# Side-chain replacements in a minibinder against 7,8-dihydroneopterin aldolase

An isoleucine sits at the end of a helix, one turn from a methionine, on a surface that also takes in strands and loops. That surface belongs to our target, 7,8-dihydroneopterin aldolase from Acidobacteriota, an enzyme of folate biosynthesis. The binder is a helical miniprotein of 65 residues. All structures here are computed, so every effect on binding is a prediction rather than a measurement.

Target sequence: MGPRLRPGREGSRLNDRIFIEGIKFHGYHGLTRMERQIGVRLSVDVSLWIDLERSARSDSVRYTVDYRKVHERVVAIGRGSSHKLLESFVASLLDALFDEFKVDRIAVRVRKETPVLDGIVDSVGVEMVRAREEWAAR

Starting binder sequence: MKTLGQEAAEAYKRDGDQEIKFAFEVYKEAARQFGGGDEGYPEEDNKEYVRKVREFADEFERELQ

Modelled complex:
């Protein structure tokens, strides 16, 4: 019989996150040759879960994630690669973001805002949400 | 040496590939709608997109005539 190992804890900040939405760029991701050569308009949303209590108390960026760096990383990867599947592109973003930022969980959503489909569609997309341990174990 | 627009037009005339038709319509509309800019996108990205879409759509349409 083991009693609880975590008596009343400060820092039940499991829902704290930093986010940046609508990171837009011209990219070359898609199943069709025309999408990979002409390109598509892409929009990326990122959420990163990290306890914000220390940064909130200290007013110091060293205890949080600088979303300007997140933006820079997403655009660099998005412009610098070409994937046939949006899932593959999102996986590459998760790899890079978990490697660079000390966070517990990341959500990445990618929208293709000029999808090649019959008819007018505002967007199609993929979203993946992963905990660090979950991603590392795959 | 054939461009993407020329190749697409030839394939469409030969086979009637609906994906090519959809791509043409999407890109023609994009060229019309975003030709003056899109404040939601970086200027250089928008310029590159519009240039490529116009080139493809104009060439494809010309080859169908």
């Amino acid at each position: 019989m083991g009693p609880r190992l975590r008596p009343g804890r400060e820092g039940s900040r499991l829902n704290d996150r930093i986010f940046i939405e609508g990171i837009k760029f011209h990219g070359y991701h898609g199943l069709t040759r025309m999408e990979r050569q002409i390109g598509v308009r892409l929009s990326v949303d990122v959420s990163l879960w990290i306890d914000l209590e220390r940064s909130a108390r200290s007013d110091s960026v060293r205890y949080t994630v600088d979303y300007r760096k997140v933006h820079e990383r997403v655009v660099a990867i998005g412009r610098g690669s070409s994937h046939k599947l949006l899932e593959s592109f999102v996986a590459s973003l998760l790899d890079a973001l978990f490697d660079e930022f000390k966070v517990d969980r990341i959500a990445v959503r990618v929208r293709k805002e000029t999808p090649v489909l019959d008819g007018i569609v505002d967007s199609v997309g993929v979203e993946m949400v992963r905990a660090r341990e979950e991603w590392a174990a795959r | 040496m054939k461009t993407l627009g020329q190749e697409a037009a030839e394939a469409y005339k030969r086979d009637g590939d609906q994906e090519i038709k959809f791509a043409f319509e999407v890109y023609k509309e994009a060229a019309r709608q975003f030709g003056g800019g899109d404040e939601g996108y970086p200027e250089e990205d928008n310029k590159e997109y519009v240039r490529k879409v116009r080139e493809f759509a104009d060439e494809f349409e010309r080859e169908l005539q």

Each variant is made from, and compared with, the current lead, meaning the best design so far.

## p.Gly40Ser

Binder Gly40 lies in a loop and has no assignable contacts, because the starting design cannot be placed reliably on the target. With p.Gly40Ser, the binder likely ranks alongside the current lead. Its placement remains uncertain, leaving nothing to interpret, and glycine stays.

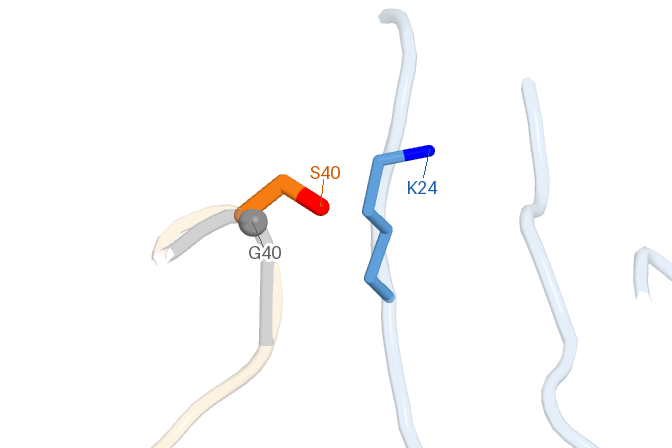
The p.Gly40Ser site with target Lys24, showing the old residue in gray, the new in orange and the target in blue. The close-ups each come from a single predicted structure, whose polar contacts are dashed; the text goes by what most predictions agree on, which may be fewer bonds.

## p.Phe22Ile

Binder Phe22, in helix 2, likewise has no defined partners. What p.Phe22Ile does, basically, is boost predicted binding. The binder now takes a definite position, with Ile22 against target loop residues Leu117 and Asp118. A compact aliphatic group may fit this loop better than a ring. This variant becomes the current lead.

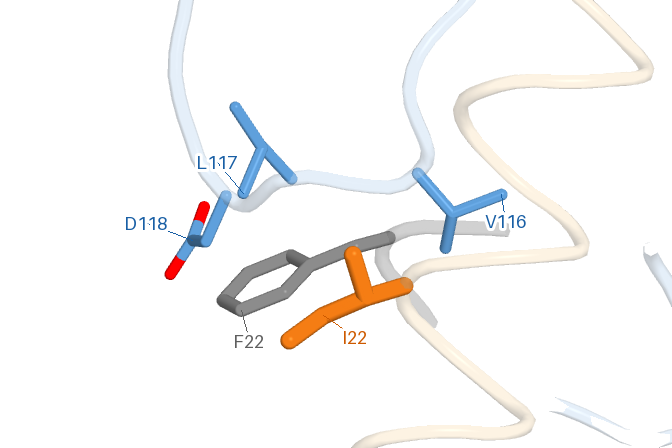
The p.Phe22Ile replacement with target Val116, Leu117 and Asp118.

## p.Glu19Ile

Binder Glu19, in helix 2, only grazes target Thr32. With p.Glu19Ile in place, the binder is predicted to underperform the current lead by a wide margin. It no longer docks convincingly. So slight a contact hardly explains this, though the position may need a polar or more helix-friendly residue.

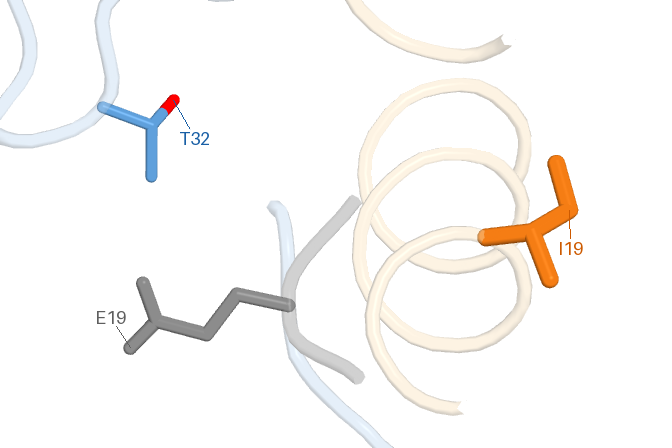
The p.Glu19Ile variant laid onto the earlier design's pose, with target Thr32.

## p.Tyr49Ser

Binder Tyr49, in helix 3, lies against target His26, Gly39, Val40 and Arg41 and hydrogen-bonds to Thr114. Under p.Tyr49Ser, interaction with the target is expected to be strongly disfavored. No dependable complex emerges. Serine keeps a hydroxyl, but presumably can neither reach as far nor cover the surface beneath the ring.

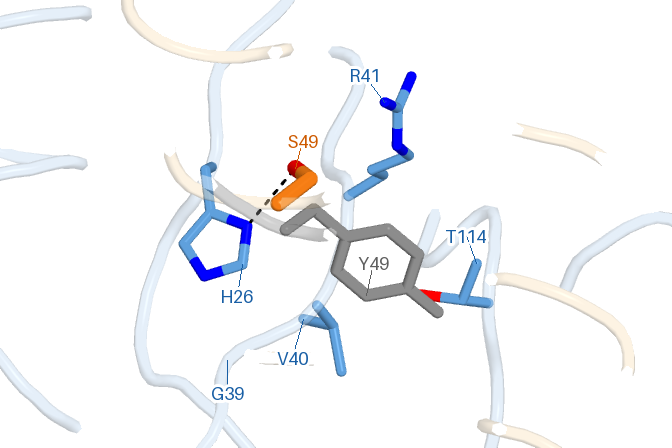
The p.Tyr49Ser replacement with target His26, Gly39, Val40, Arg41 and Thr114.

## p.Phe56Asp

Binder Phe56, in helix 3, rests on Met34 and Ile38 of the target helix. Next to the current lead, the p.Phe56Asp variant is predicted to bind far worse. Its position becomes uncertain, probably because a carboxylate pays heavily to shed water beside these nonpolar side chains and gains little in return.

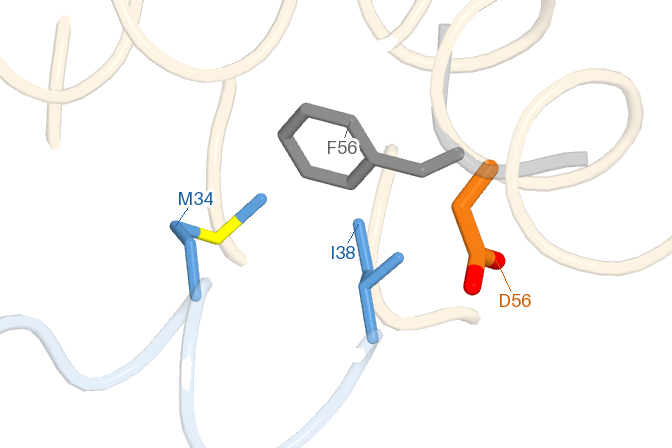
The p.Phe56Asp replacement with target Met34 and Ile38.

## p.Leu4Val

Binder Leu4 meets target Ile38 from helix 1. Once it carries p.Leu4Val, the binder is expected to hold the target more loosely. No clear binding mode remains. Valine is shorter and branches close to the backbone, so it may both fall short of the target and weaken the helix.

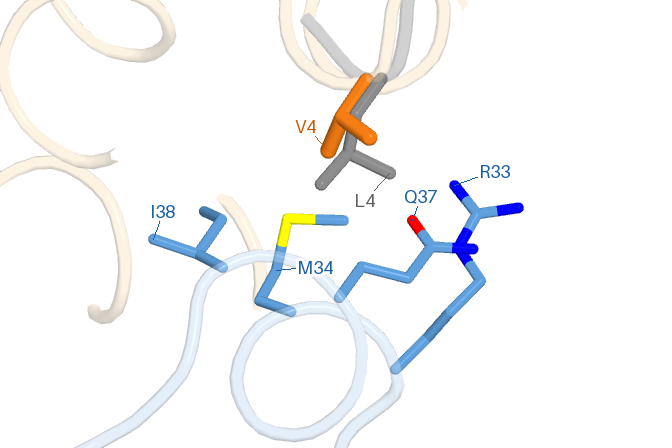
The p.Leu4Val replacement with target Arg33, Met34, Gln37 and Ile38.

## p.Tyr27Met

Binder Tyr27, in helix 2, also leans on target Ile38. With p.Tyr27Met, the binder likely ranks below the current lead. It cannot be placed with confidence. Methionine is hydrophobic too, which suggests that tyrosine's rigid ring or its hydroxyl matters here.

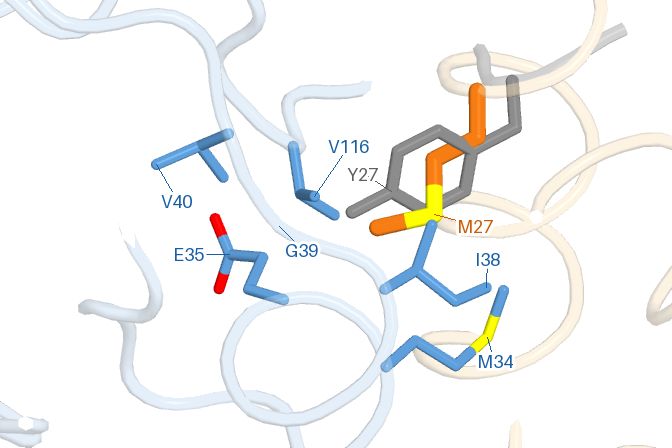
The p.Tyr27Met replacement with target residues including Met34, Ile38, Gly39 and Val116.

## p.Val53Met

Binder Val53, in helix 3, just brushes target Ile38. What p.Val53Met does is reduce predicted binding. The docking becomes unreliable, perhaps because there is too little room for a longer side chain.

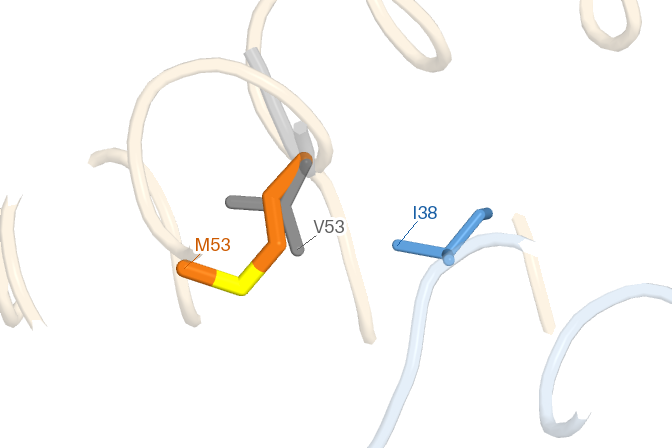
The p.Val53Met replacement with target Ile38.

## p.Val53Ser

The same binder valine, at the edge of target Ile38, now becomes serine. Under p.Val53Ser, interaction with the target is expected to be strongly favored. Ser53 itself still only skims Ile38, but binder Glu19 settles against target Thr32 and binder Tyr27 against target Met34, while binder Tyr49 loses target Val40. I infer that the smaller residue lets its neighbors seat better. This becomes the current lead.

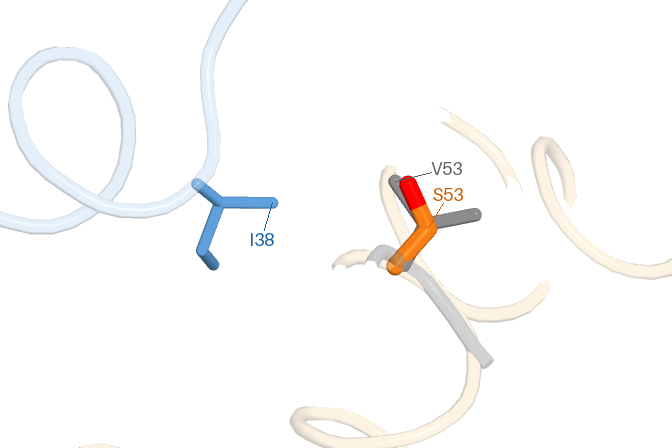
The p.Val53Ser replacement with target Ile38.

## p.Tyr41Met

Binder loop residue Tyr41 contacts target Lys24, Phe25, Arg41, Leu42 and Glu113, hydrogen-bonding to Glu113 and the Leu42 backbone. Next to the current lead, the p.Tyr41Met variant is predicted to bind about equally well. Methionine keeps only target Lys24, Phe25 and Arg41, and binder Tyr49 regains target Val40. The hydrogen bonds apparently bring little net benefit. The current lead is unchanged.

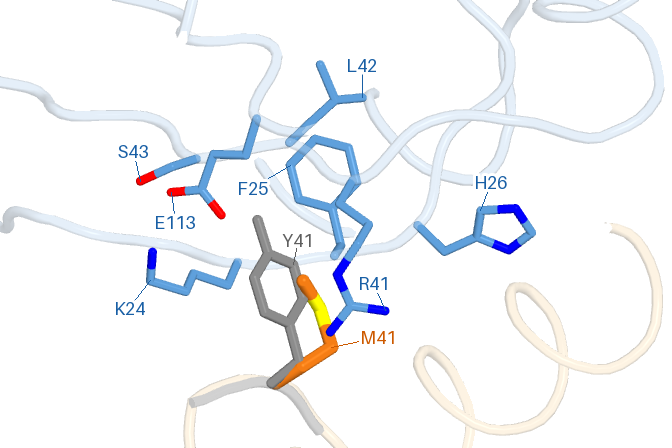
The p.Tyr41Met replacement with target residues including Lys24, Phe25, Arg41, Leu42 and Glu113.

## p.Ser53Phe

Binder Ser53 makes only glancing contact with target Ile38. Once it carries p.Ser53Phe, the binder is expected to hold the target far more loosely. It finds no settled position. Taken with methionine, valine and serine, this suggests that bulk here obstructs close approach.

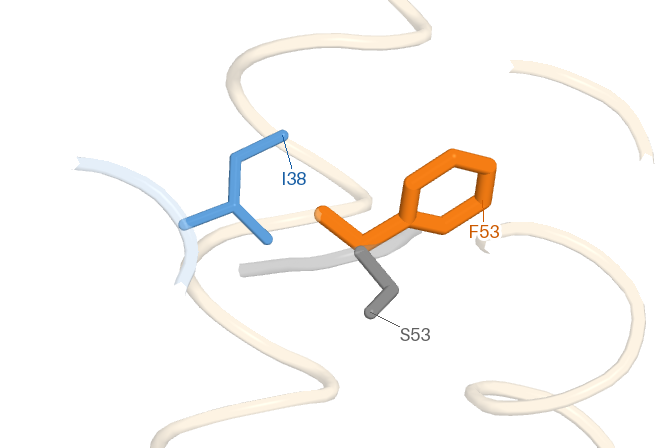
The p.Ser53Phe replacement with target Ile38.

## p.Tyr41Phe

This replacement removes the hydroxyl from binder Tyr41, which hydrogen-bonds to target Leu42 and Glu113. With p.Tyr41Phe, the binder likely ranks above the current lead. The ring keeps target Lys24, Phe25 and Arg41 but leaves Leu42 and Glu113. Binder Tyr49 regains target Val40, and binder Ala23 loses target Val116. Phenylalanine may offer a firmer surface than methionine without the cost of burying a hydroxyl. It is carried forward.

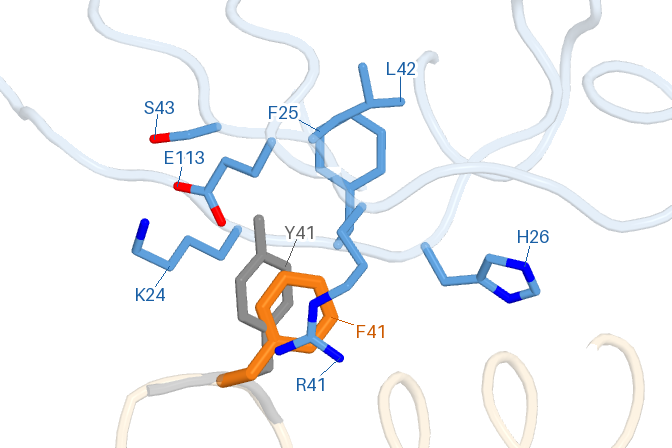
The p.Tyr41Phe replacement with target residues including Lys24, Phe25, Arg41, Leu42 and Glu113.

## p.Leu4Trp

Binder Leu4 now nestles among target Arg33, Met34, Gln37 and Ile38. In essence, p.Leu4Trp reduces predicted binding. Tryptophan touches Arg33 and Gln37 and hydrogen-bonds to the latter, but gives up Met34 and Ile38. The new bond seems not to repay the lost nonpolar contact, and leucine appears a better size than either valine or tryptophan.

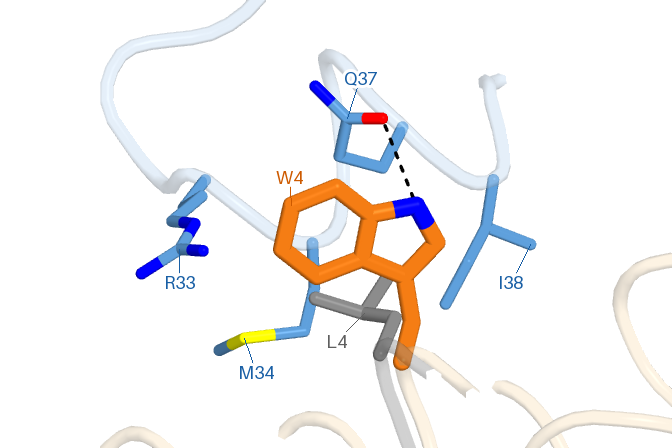
The p.Leu4Trp replacement with target Arg33, Met34, Gln37 and Ile38.

## p.Val26Thr

Binder Val26, in helix 2, sits against target Val116. With p.Val26Thr in place, the binder is predicted to roughly match the current lead. Threonine keeps that contact, so its similar branched shape is probably enough. Valine stays.

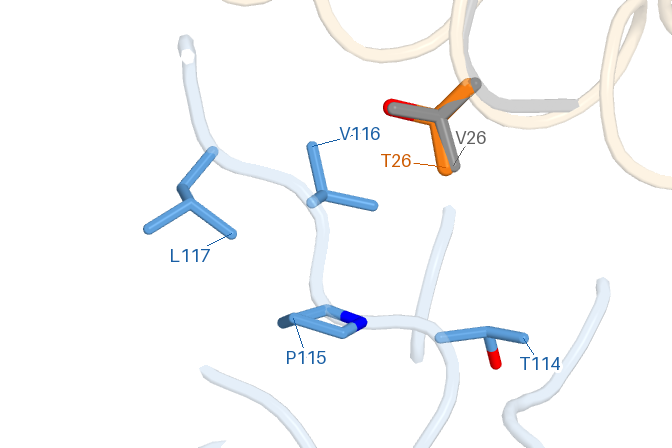
The p.Val26Thr replacement with target Thr114, Pro115, Val116 and Leu117.

## p.Phe41Val

Binder Phe41 covers target strand residues Lys24, Phe25 and Arg41. Under p.Phe41Val, interaction with the target is expected to be strongly disfavored. Valine reaches only target His26, and the interface shifts. Binder Ala23, Asp38 and Tyr49 gain packing against target Val116, Arg41 and Ile38, respectively, while binder Val26 and Tyr27 lose target Val116 and binder Pro42 loses target Lys24. Valine probably lacks the reach that tyrosine, methionine and phenylalanine share.

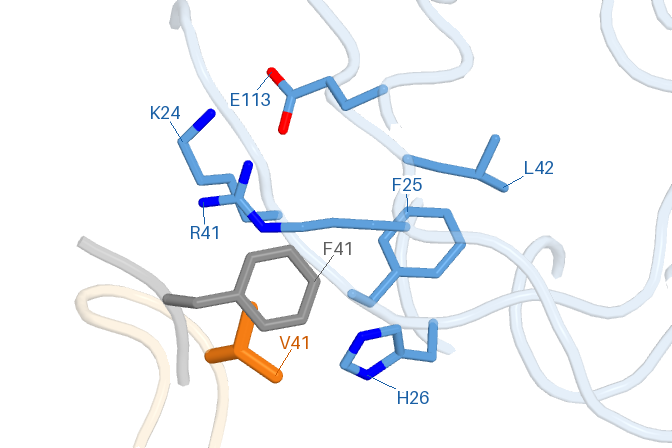
The p.Phe41Val replacement with target residues including Lys24, Phe25, His26 and Arg41.

## p.Glu19Gln

Binder Glu19 now rests on target Thr32. Next to the current lead, the p.Glu19Gln variant is predicted to bind about as well. Glutamine preserves the contact. Given the isoleucine result, a long polar side chain seems to matter more than the charge. Glutamate stays.

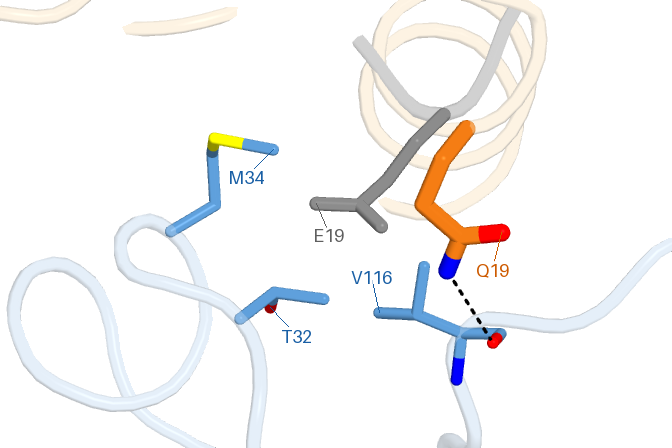
The p.Glu19Gln replacement with target Thr32, Met34 and Val116.

## p.Phe56Tyr

Here binder Phe56, lying over target Met34 and Ile38, acquires a hydroxyl. Once it carries p.Phe56Tyr, the binder is expected to hold the target more loosely. The ring keeps its partners, but binder Tyr27 loses target Val116. As with aspartate, though more mildly, polarity seems unwelcome at this patch.

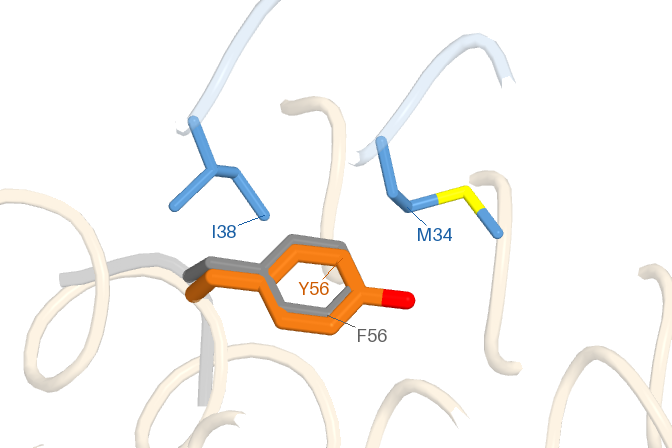
The p.Phe56Tyr replacement with target Met34 and Ile38.

## p.Lys52Trp

Binder Lys52, in helix 3, lies along target Ile38 and hydrogen-bonds to target Tyr28. With p.Lys52Trp in place, the binder is predicted to underperform the current lead. Tryptophan retains the Ile38 contact but loses the bond. Lysine probably suits this spot by combining a nonpolar stem with a polar tip.

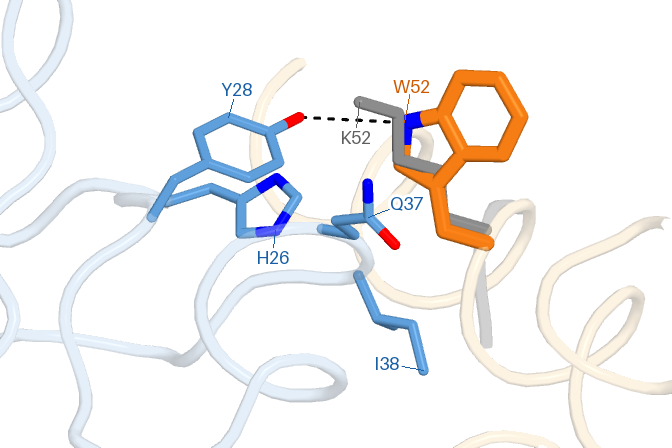
The p.Lys52Trp replacement with target His26, Tyr28, Gln37 and Ile38.

## The design with p.Phe22Ile, p.Tyr41Phe and p.Val53Ser

The best design overall carries these three replacements. It is predicted to bind far better than the start, and its interface is modeled with confidence.

Final binder sequence: MKTLGQEAAEAYKRDGDQEIKIAFEVYKEAARQFGGGDEGFPEEDNKEYVRKSREFADEFERELQ

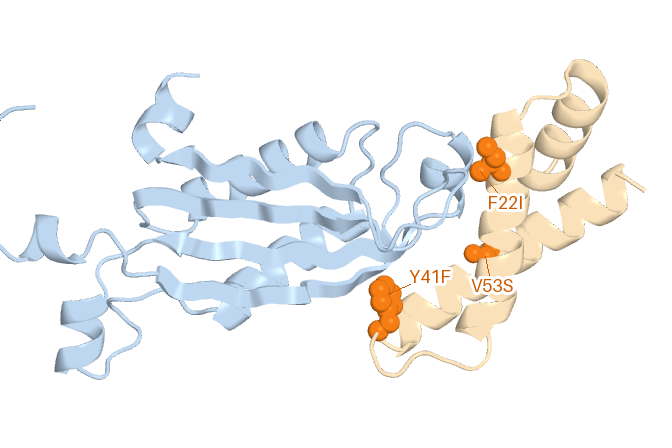
The whole final complex, with the target pale blue, the binder pale orange and side chains that differ from the start as orange spheres.

## What this target wants from a binder

Around target Met34 and Ile38, the predictions favor well-fitted nonpolar packing: leucine at binder position 4 and phenylalanine at 56. Binder Tyr27 and Lys52 also cover Ile38, while hydrogen-bonding to the target's Gly39 backbone and Tyr28, respectively. Nearby, binder position 53 does best with a small residue, serine.

Along the target strands, they favor aromatics: binder Phe41 over target Lys24, Phe25 and Arg41, and binder Tyr49 spanning target His26 and Thr114. Binder Asp38, Asp45 and Glu7 form modeled salt bridges with target Arg41, Arg79 and Arg33, respectively, though no variant tests them. At the target loop from Val116 to Asp118, isoleucine is favored at binder position 22, and valine or threonine serves at 26. Beside target Thr32, binder position 19 accepts glutamate or glutamine.

In the binder, the predictions argue against bulk at 53, polarity at 56, short side chains at 41 and 49, valine at 4, isoleucine at 19, methionine at 27, and tryptophan at 4 or 52.